Side-chain swaps in a minibinder against a Pseudomonas DUF3077 protein

Our target is a DUF3077 domain-containing protein from Pseudomonas, with this sequence: MTKDEMKARLNDAIQATLESQRGGPFPARQISYSVAIGMAAAMQLCELVESEEYAQIIQRITASIEHDFAKAAEPRS

Our starting design is a 72-residue minibinder: SDLNSPAAKKRARLLRGLVARIERRPQSAFATYARENAGGGDPAADQVRRLRATRRSAMRQLRSLVRDLILA

Modelled complex:
Amino acid sequence: MTKDEMKARLNDAIQATLESQRGGPFPARQISYSVAIGMAAAMQLCELVESEEYAQIIQRITASIEHDFAKAAEPRS
Amino acid sequence: SDLNSPAAKKRARLLRGLVARIERRPQSAFATYARENAGGGDPAADQVRRLRATRRSAMRQLRSLVRDLILA
């Protein structure tokens, strides 16, 4: 498996992990956030991304966290 | 690729350590949720069961990806 193929798999896995618990309870979202951050860290450990791209991936995960908090805080109708 | 090189062995050790660290963190969040919802009855028990399944599935996926990285 090439570096580009593995990088694509890890990026897809990060996105799927974040999506799997969208709108779910906080502890489930925390599990997803931790695993997604771990996938990003694995990419950096294997030199699949440089520091700038790594930071962008972390920022994307963080933005998903904040979006999920905003959705979870919405009043029920 | 040289899976026995010192660099490859160090990378494998770091990746396995990463997985172990992440596995412990979800357990802490799960334990907190279970404690805070212990008196919630059947809906709380159902949520705990789903959290357990979610953790199991997420960790299985991470371990699979890490194994492929180690073998690459």
């Amino acid at each position: 498996m090439t570096k580009d193929e593995m990088k694509a798999r890890l990026n897809d896995a990060i996105q799927a992990t974040l999506e799997s618990q969208r709108g779910g309870p906080f502890p489930a979202r925390q599990i997803s956030y931790s695993v997604a951050i771990g996938m990003a860290a694995a990419m950096q450990l294997c030199e699949l991304v440089e520091s700038e791209e790594y930071a962008q991936i972390i920022q994307r995960i963080t933005a998903s966290i904040e979006h999920d908090f905003a959705k979870a805080a919405e009043p029920r109708s | 690729s040289d899976l026995n090189s010192p660099a490859a062995k160090k990378r494998a050790r770091l990746l396995r350590g990463l997985v172990a660290r992440i596995e412990r963190r979800p357990q802490s969040a799960f334990a907190t949720y279970a404690r805070e919802n212990a008196g919630g009855g059947d809906p709380a028990a159902d949520q705990v069961r789903r959290l357990r399944a979610t953790r199991r599935s997420a960790m299985r996926q991470l371990r699979s990806l890490v194994r492929d990285l180690i073998l690459a």

The site lies mostly on the target's helices. The binder's first helix rests against a nonpolar patch made of target G38, A41, A42, L45 and C46, and reaches as far as P27. Its second helix runs from target P27 and A28, past Q21 and M39, to M6, L10 and the positively charged R9. Every structure and binding change here comes from a computational model, and none is measured. We compare each variant with the current lead, the best design so far.

We begin with I22T, in the binder's first helix, where isoleucine only grazes target S34 and G38. By the model, this variant is more likely to bind, and it becomes the current lead. The threonine sits against target V35. Nearby, binder R25 and P26 now touch target S34, and R25 forms a hydrogen bond to its backbone. A smaller, more polar side chain may let this stretch settle closer to the target.

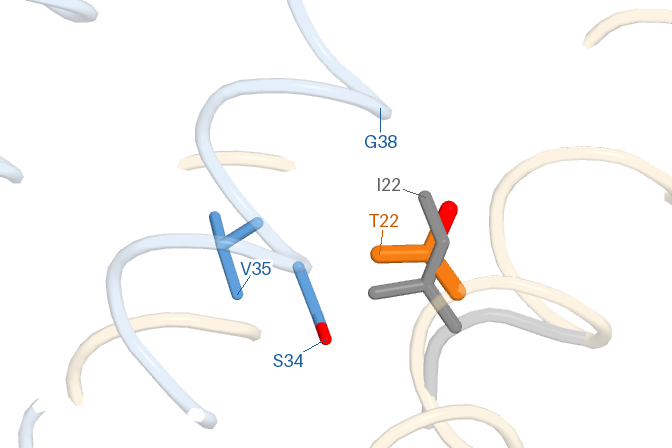
The I22T swap beside target S34, V35 and G38, with the old side chain in gray, the new one in orange and target residues in blue. Dashes in these pictures mark polar contacts in a single prediction; the discussion ignores those that don't recur across predictions.

Farther along that helix, Y33L replaces a tyrosine that leans on target P27. The predicted chance of binding stays about the same, so we keep the current lead. Leucine finds no steady partner, and binder P26 leaves target S34, but binder A29 picks up target P27 and binder L65 picks up target R9. These gains and losses may cancel.

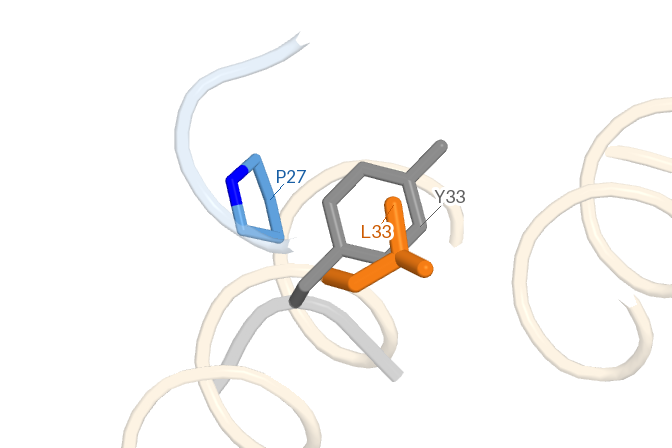
The Y33L swap, shown with target P27.

Binder L15 lies against target A42, L45 and C46, and L15I exchanges it for its isomer. The model finds this variant far less likely to bind. It cannot place the binder with confidence, so we have no new contacts to read. Isoleucine is just as large and nonpolar as leucine but branches closer to the backbone, which suggests that this spot is sensitive to shape.

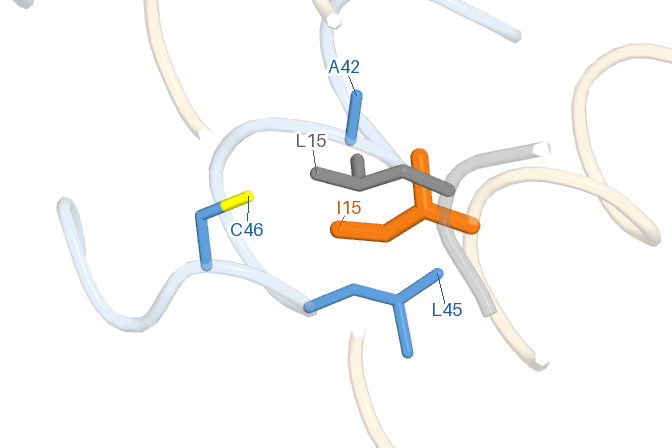
The L15I swap among target A42, L45 and C46.

Next door, L14I makes the same exchange at a leucine that touches target L45. Binding becomes much less likely, by the model. Isoleucine still touches L45, so the contacts do not explain the drop. One possibility is that its early branch fits poorly into this part of the binder's helix.

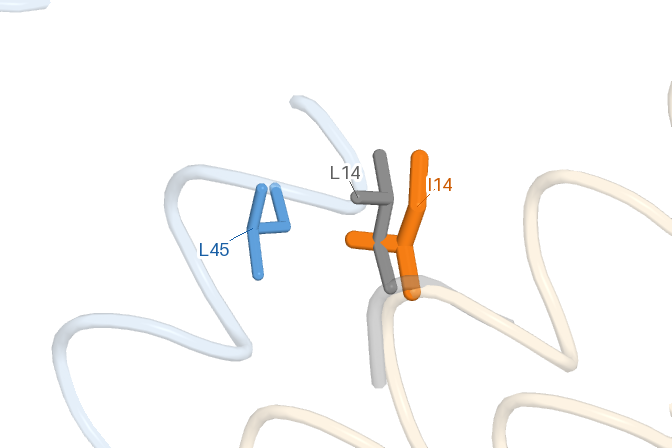
The L14I swap next to target L45.

Now we cross to the second helix for D68N, where the aspartate forms a salt bridge with target R9. This variant is predicted to be less likely to bind, and D68 stays. Asparagine, similar in size but neutral, gives up the bridge and rests on target M6. Losing touch with R9 may be the cost, though this swap cannot separate the charge from the contact itself.

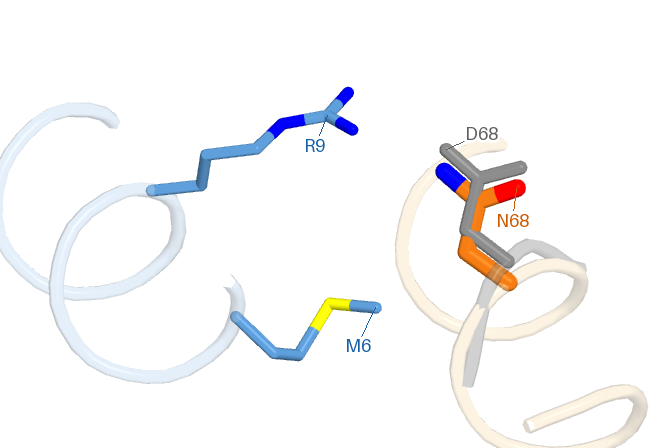
The D68N swap with target M6 and R9.

Back in the first helix, L18I changes a leucine that covers target G38, A41 and A42. The model makes this one more likely to bind, and we carry I18 forward alongside T22. Isoleucine keeps those partners and adds target L45. Elsewhere, the backbone of binder T22 gains a hydrogen bond to target S34, and binder L65 reaches target R9. Glycine and alanine leave a shallow surface on the target's helix, and isoleucine may lie on it more snugly, at least in this design.

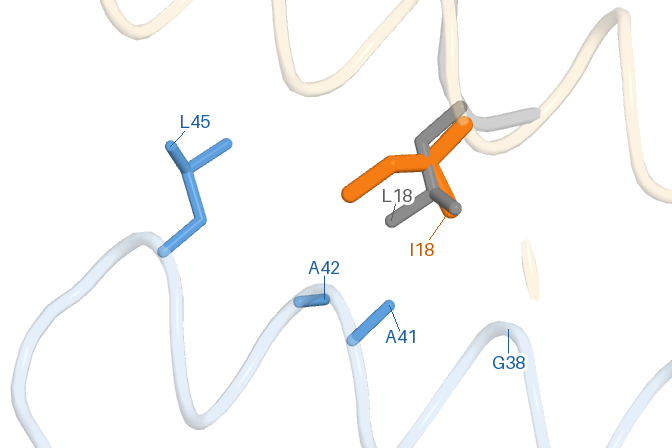
The L18I swap over target G38, A41, A42 and L45.

With R50M, we replace a second-helix arginine that has no lasting contact with the target. The variant is about as likely to bind as the current lead, by the model, and is not kept. Methionine makes no lasting contact either, so the target probably feels little of the lost charge.

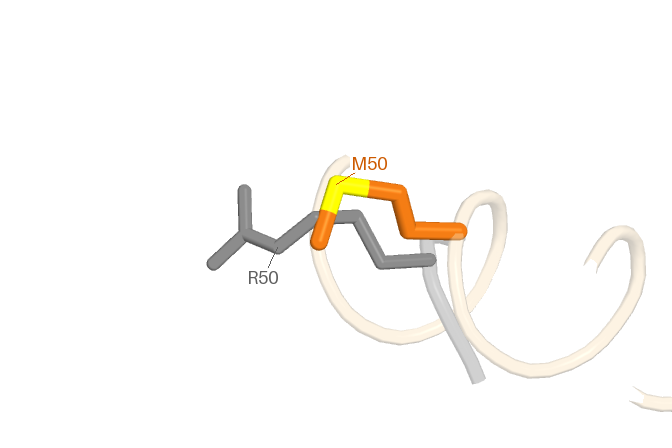
The R50M swap, with no target residue near enough to draw.

I18Y puts tyrosine where isoleucine touches target G38, A41, A42 and L45. By the model, binding is far less likely, and I18 remains. No reliable arrangement of the complex emerges. The likely trouble is bulk: against such small target residues the helices approach closely, leaving little room for an aromatic ring.

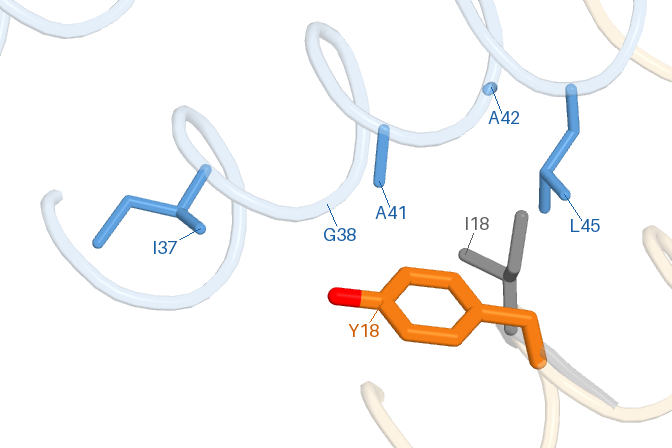
The I18Y swap with target I37, G38, A41, A42 and L45.

In the second helix, R55A shortens an arginine that lies against target I31. This leaves the design less likely to bind, according to the model. Alanine still touches I31, and binder F30 joins it there, while the hydrogen bond from binder T22 to target S34 disappears. The long arginine may help set how the binder sits, but the contacts give no clear cause.

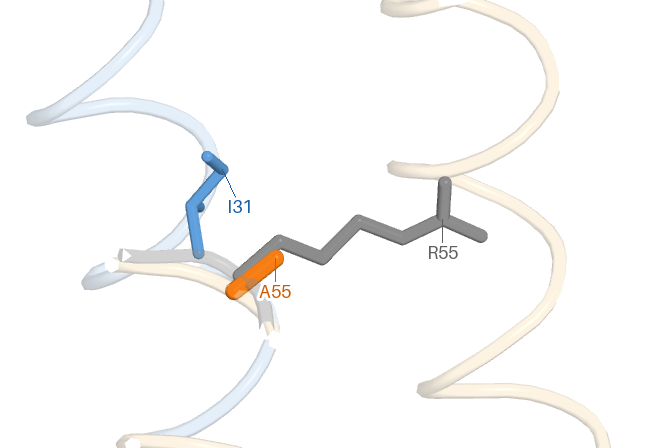
The R55A swap beside target I31.

L62A also introduces alanine, this time for a second-helix leucine resting on target M39. The modelled variant is much less likely to bind, and its position on the target is uncertain. Leucine is a good nonpolar partner for methionine, and cutting it back to a methyl group probably leaves a hollow in the interface.

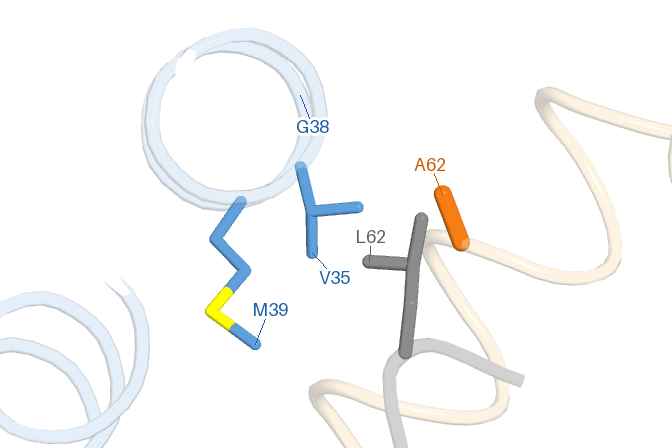
The L62A swap facing target V35, G38 and M39.

Y33F removes just the hydroxyl from the binder tyrosine on target P27. The model sees essentially no change in the likelihood of binding, so tyrosine stays. Phenylalanine only brushes P27, while binder A29 gains target F26, P27 and Q30. Binder P26 loses target I31, and binder T22 loses its hydrogen bond to target S34. Together with Y33L, this suggests that position 33 is tolerant. It also makes that hydrogen bond a doubtful explanation for R55A.

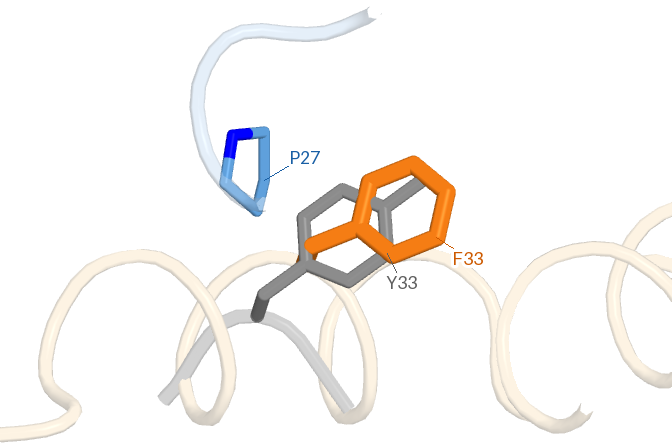
The Y33F swap next to target P27.

Near the end of the second helix, L69F changes a leucine nestled among target M6, L10 and C46. The predicted likelihood of binding falls sharply, and the model offers no trustworthy placement for the binder. Phenylalanine is nonpolar too, but its broad, rigid ring is probably more than this pocket can hold.

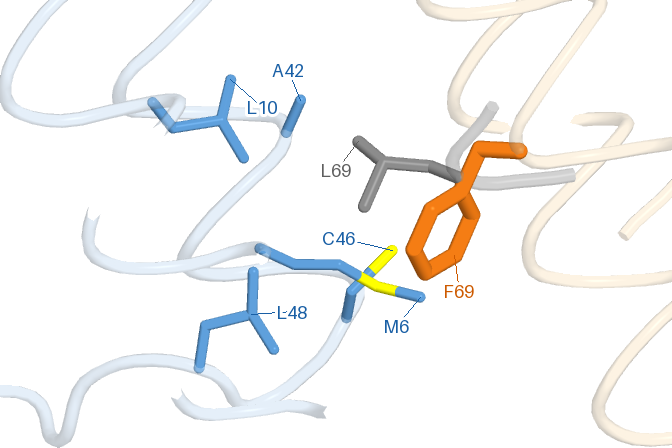
The L69F variant laid onto the earlier design's pose, with target M6, L10, A42, C46 and L48.

A58L enlarges an alanine in the middle of the second helix, whose partner is target V35. This design is more likely to bind, by the model, and takes over as the current lead. Leucine keeps V35 and extends to target T17, I31 and S32, while binder Q61 eases away from target M39. It seems that alanine leaves space here, and leucine fills it and buries more nonpolar surface.

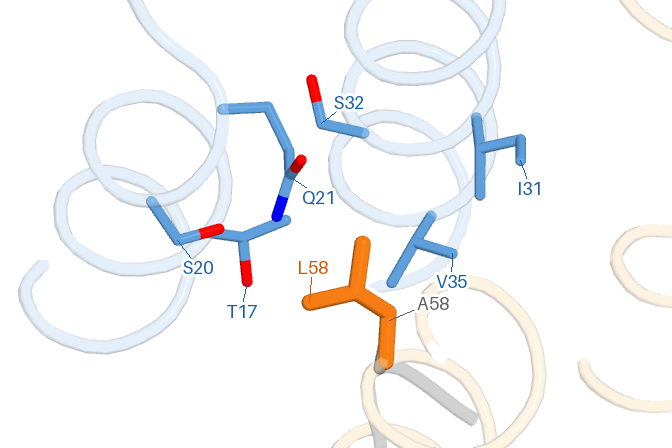
The A58L swap among target T17, S20, Q21, I31, S32 and V35.

D68L returns us to the aspartate that forms the salt bridge with target R9. By the model, binding is about as likely as before, and the current lead keeps D68. Leucine cannot form a salt bridge, yet it lies against R9 and also touches target M1. Recall that asparagine loses R9 and fares worse. Arginine has a nonpolar stem as well as a charged tip, so packing may be able to stand in for charge pairing.

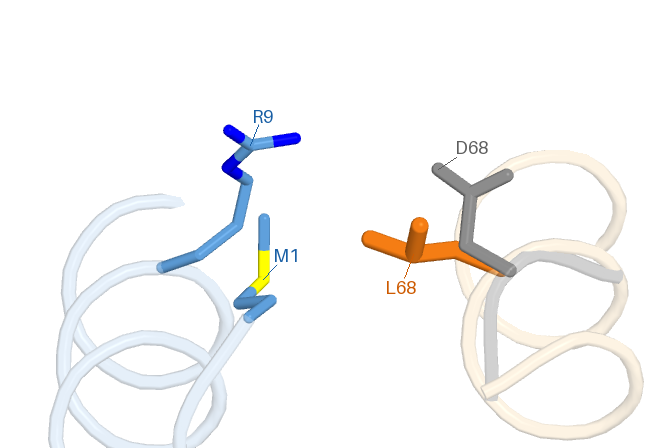
The D68L swap with target M1 and R9.

L15T places threonine at the first-helix leucine that meets target A42, L45 and C46. The model judges it far less likely to bind and cannot settle on a bound structure. Threonine is shorter and more polar, and like isoleucine it branches next to the backbone. Both results point toward a need for leucine's particular reach and shape.

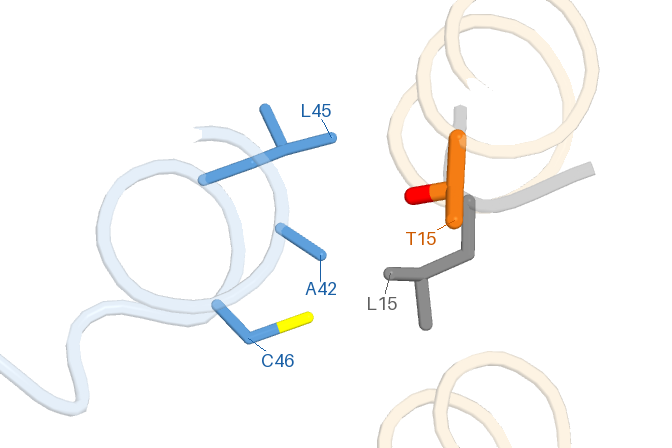
The L15T swap beside target A42, L45 and C46.

Also in the first helix, A29I replaces an alanine that just skims target Q30. Binding is more likely, by the model, and I29 joins the current lead. Isoleucine touches target P27, Q30 and I31. Other contacts shift as well: binder T22 moves from target V35 to G38, and binder L51 meets target I31 as binder R55 leaves it. The larger nonpolar side chain probably closes a gap at this end of the site.

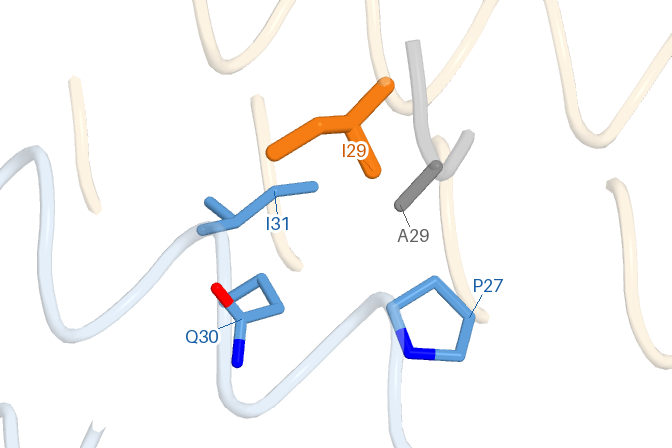
The A29I swap with target P27, Q30 and I31, the old binder laid onto the new pose.

I18L restores the starting leucine where isoleucine covers target G38, A41, A42 and L45. The model rates the two about equally likely to bind, so I18 stays. Leucine holds on to only A41 and A42. Isoleucine's earlier advantage therefore seems to depend on context, and with L58 and I29 in place its extra contacts may matter less.

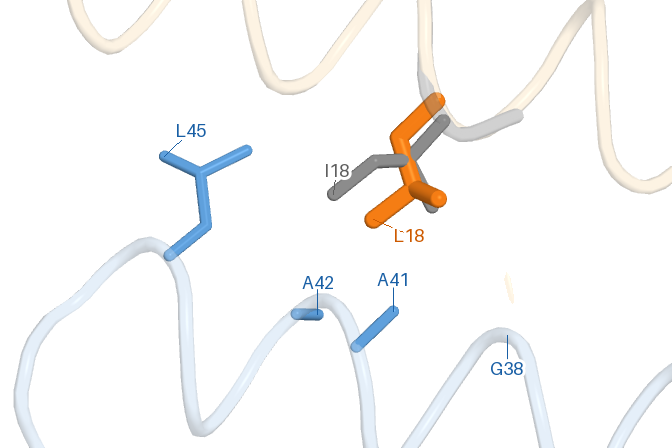
The I18L swap over target G38, A41, A42 and L45.

Early in the first helix, R11Y changes an arginine that is now only in glancing contact with target L45 and C46. The variant is much less likely to bind, by the model, and yields no dependable complex. Such light contacts do not explain so large an effect. The ring may crowd the edge of the site, or the lost charge may matter.

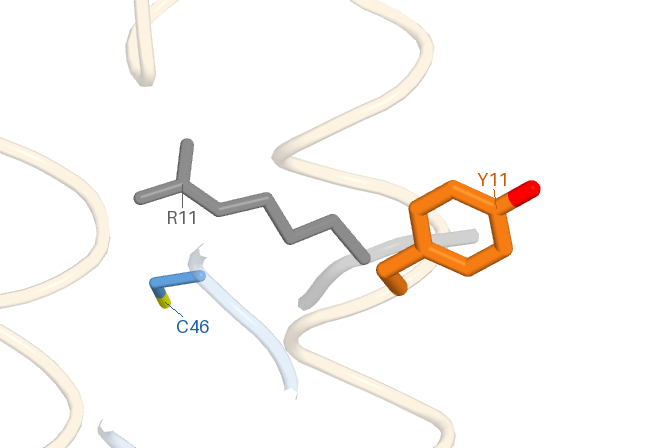
The R11Y variant laid onto the earlier design's pose, with target C46.

Q61K replaces a second-helix glutamine that lightly brushes target T17 and M39. The predicted chance of binding hardly moves, and we keep glutamine. Lysine lies against M39, presumably through its carbon chain, while binder L69 loses target L10. The two changes may offset each other.

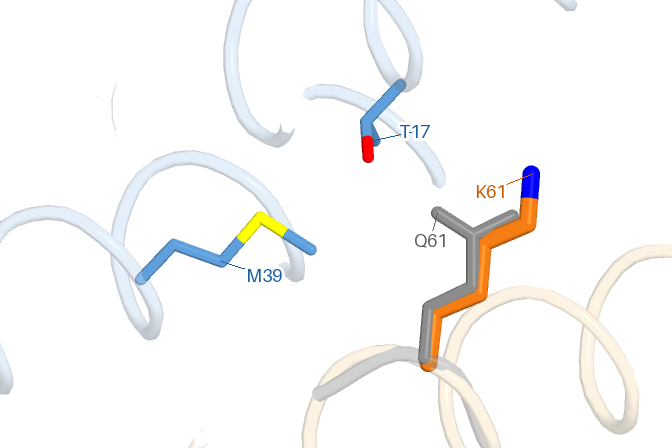
The Q61K swap near target T17 and M39.

The best design in the series thus carries L18I, I22T, A29I and A58L. By the model, it is far more likely to bind than the starting design, and its interface is predicted with confidence.

Here is its sequence: SDLNSPAAKKRARLLRGIVARTERRPQSIFATYARENAGGGDPAADQVRRLRATRRSLMRQLRSLVRDLILA

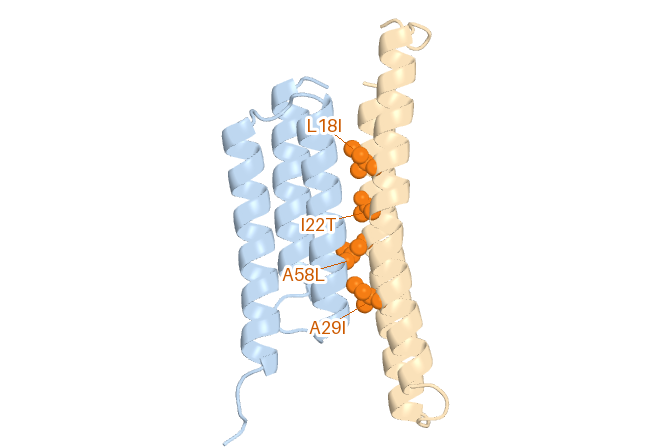
The whole final complex, with the target in pale blue, the binder in pale orange and the side chains that differ from the start as orange spheres.

So what does this target want from a binder? The predictions favor a largely nonpolar face with closely fitted shapes. On the binder's first helix, that means leucines at 14 and 15 against the patch around target L45, and isoleucine or leucine at 18 over target A41 and A42. Threonine is preferred to isoleucine at 22, and isoleucine to alanine at 29, where it reaches target P27, Q30 and I31. On the second helix, they favor leucine at 58 between target T17, S32 and V35, at 62 on target M39, and at 69 among target M6, L10 and C46. Binder L51, T54 and L65 also line the interface, though no variant tests them.

At binder position 68, the predictions favor a side chain that stays with target R9, whether by charge or by packing. They also favor keeping the arginines at 11 and 55, on the evidence of one swap each, while positions 33, 50 and 61 tolerate the swaps tried. What they advise against is an aromatic ring at 11, 18 or 69, a branch next to the backbone at 14 or 15, asparagine at 68, and trimming 55 or 62 down to alanine.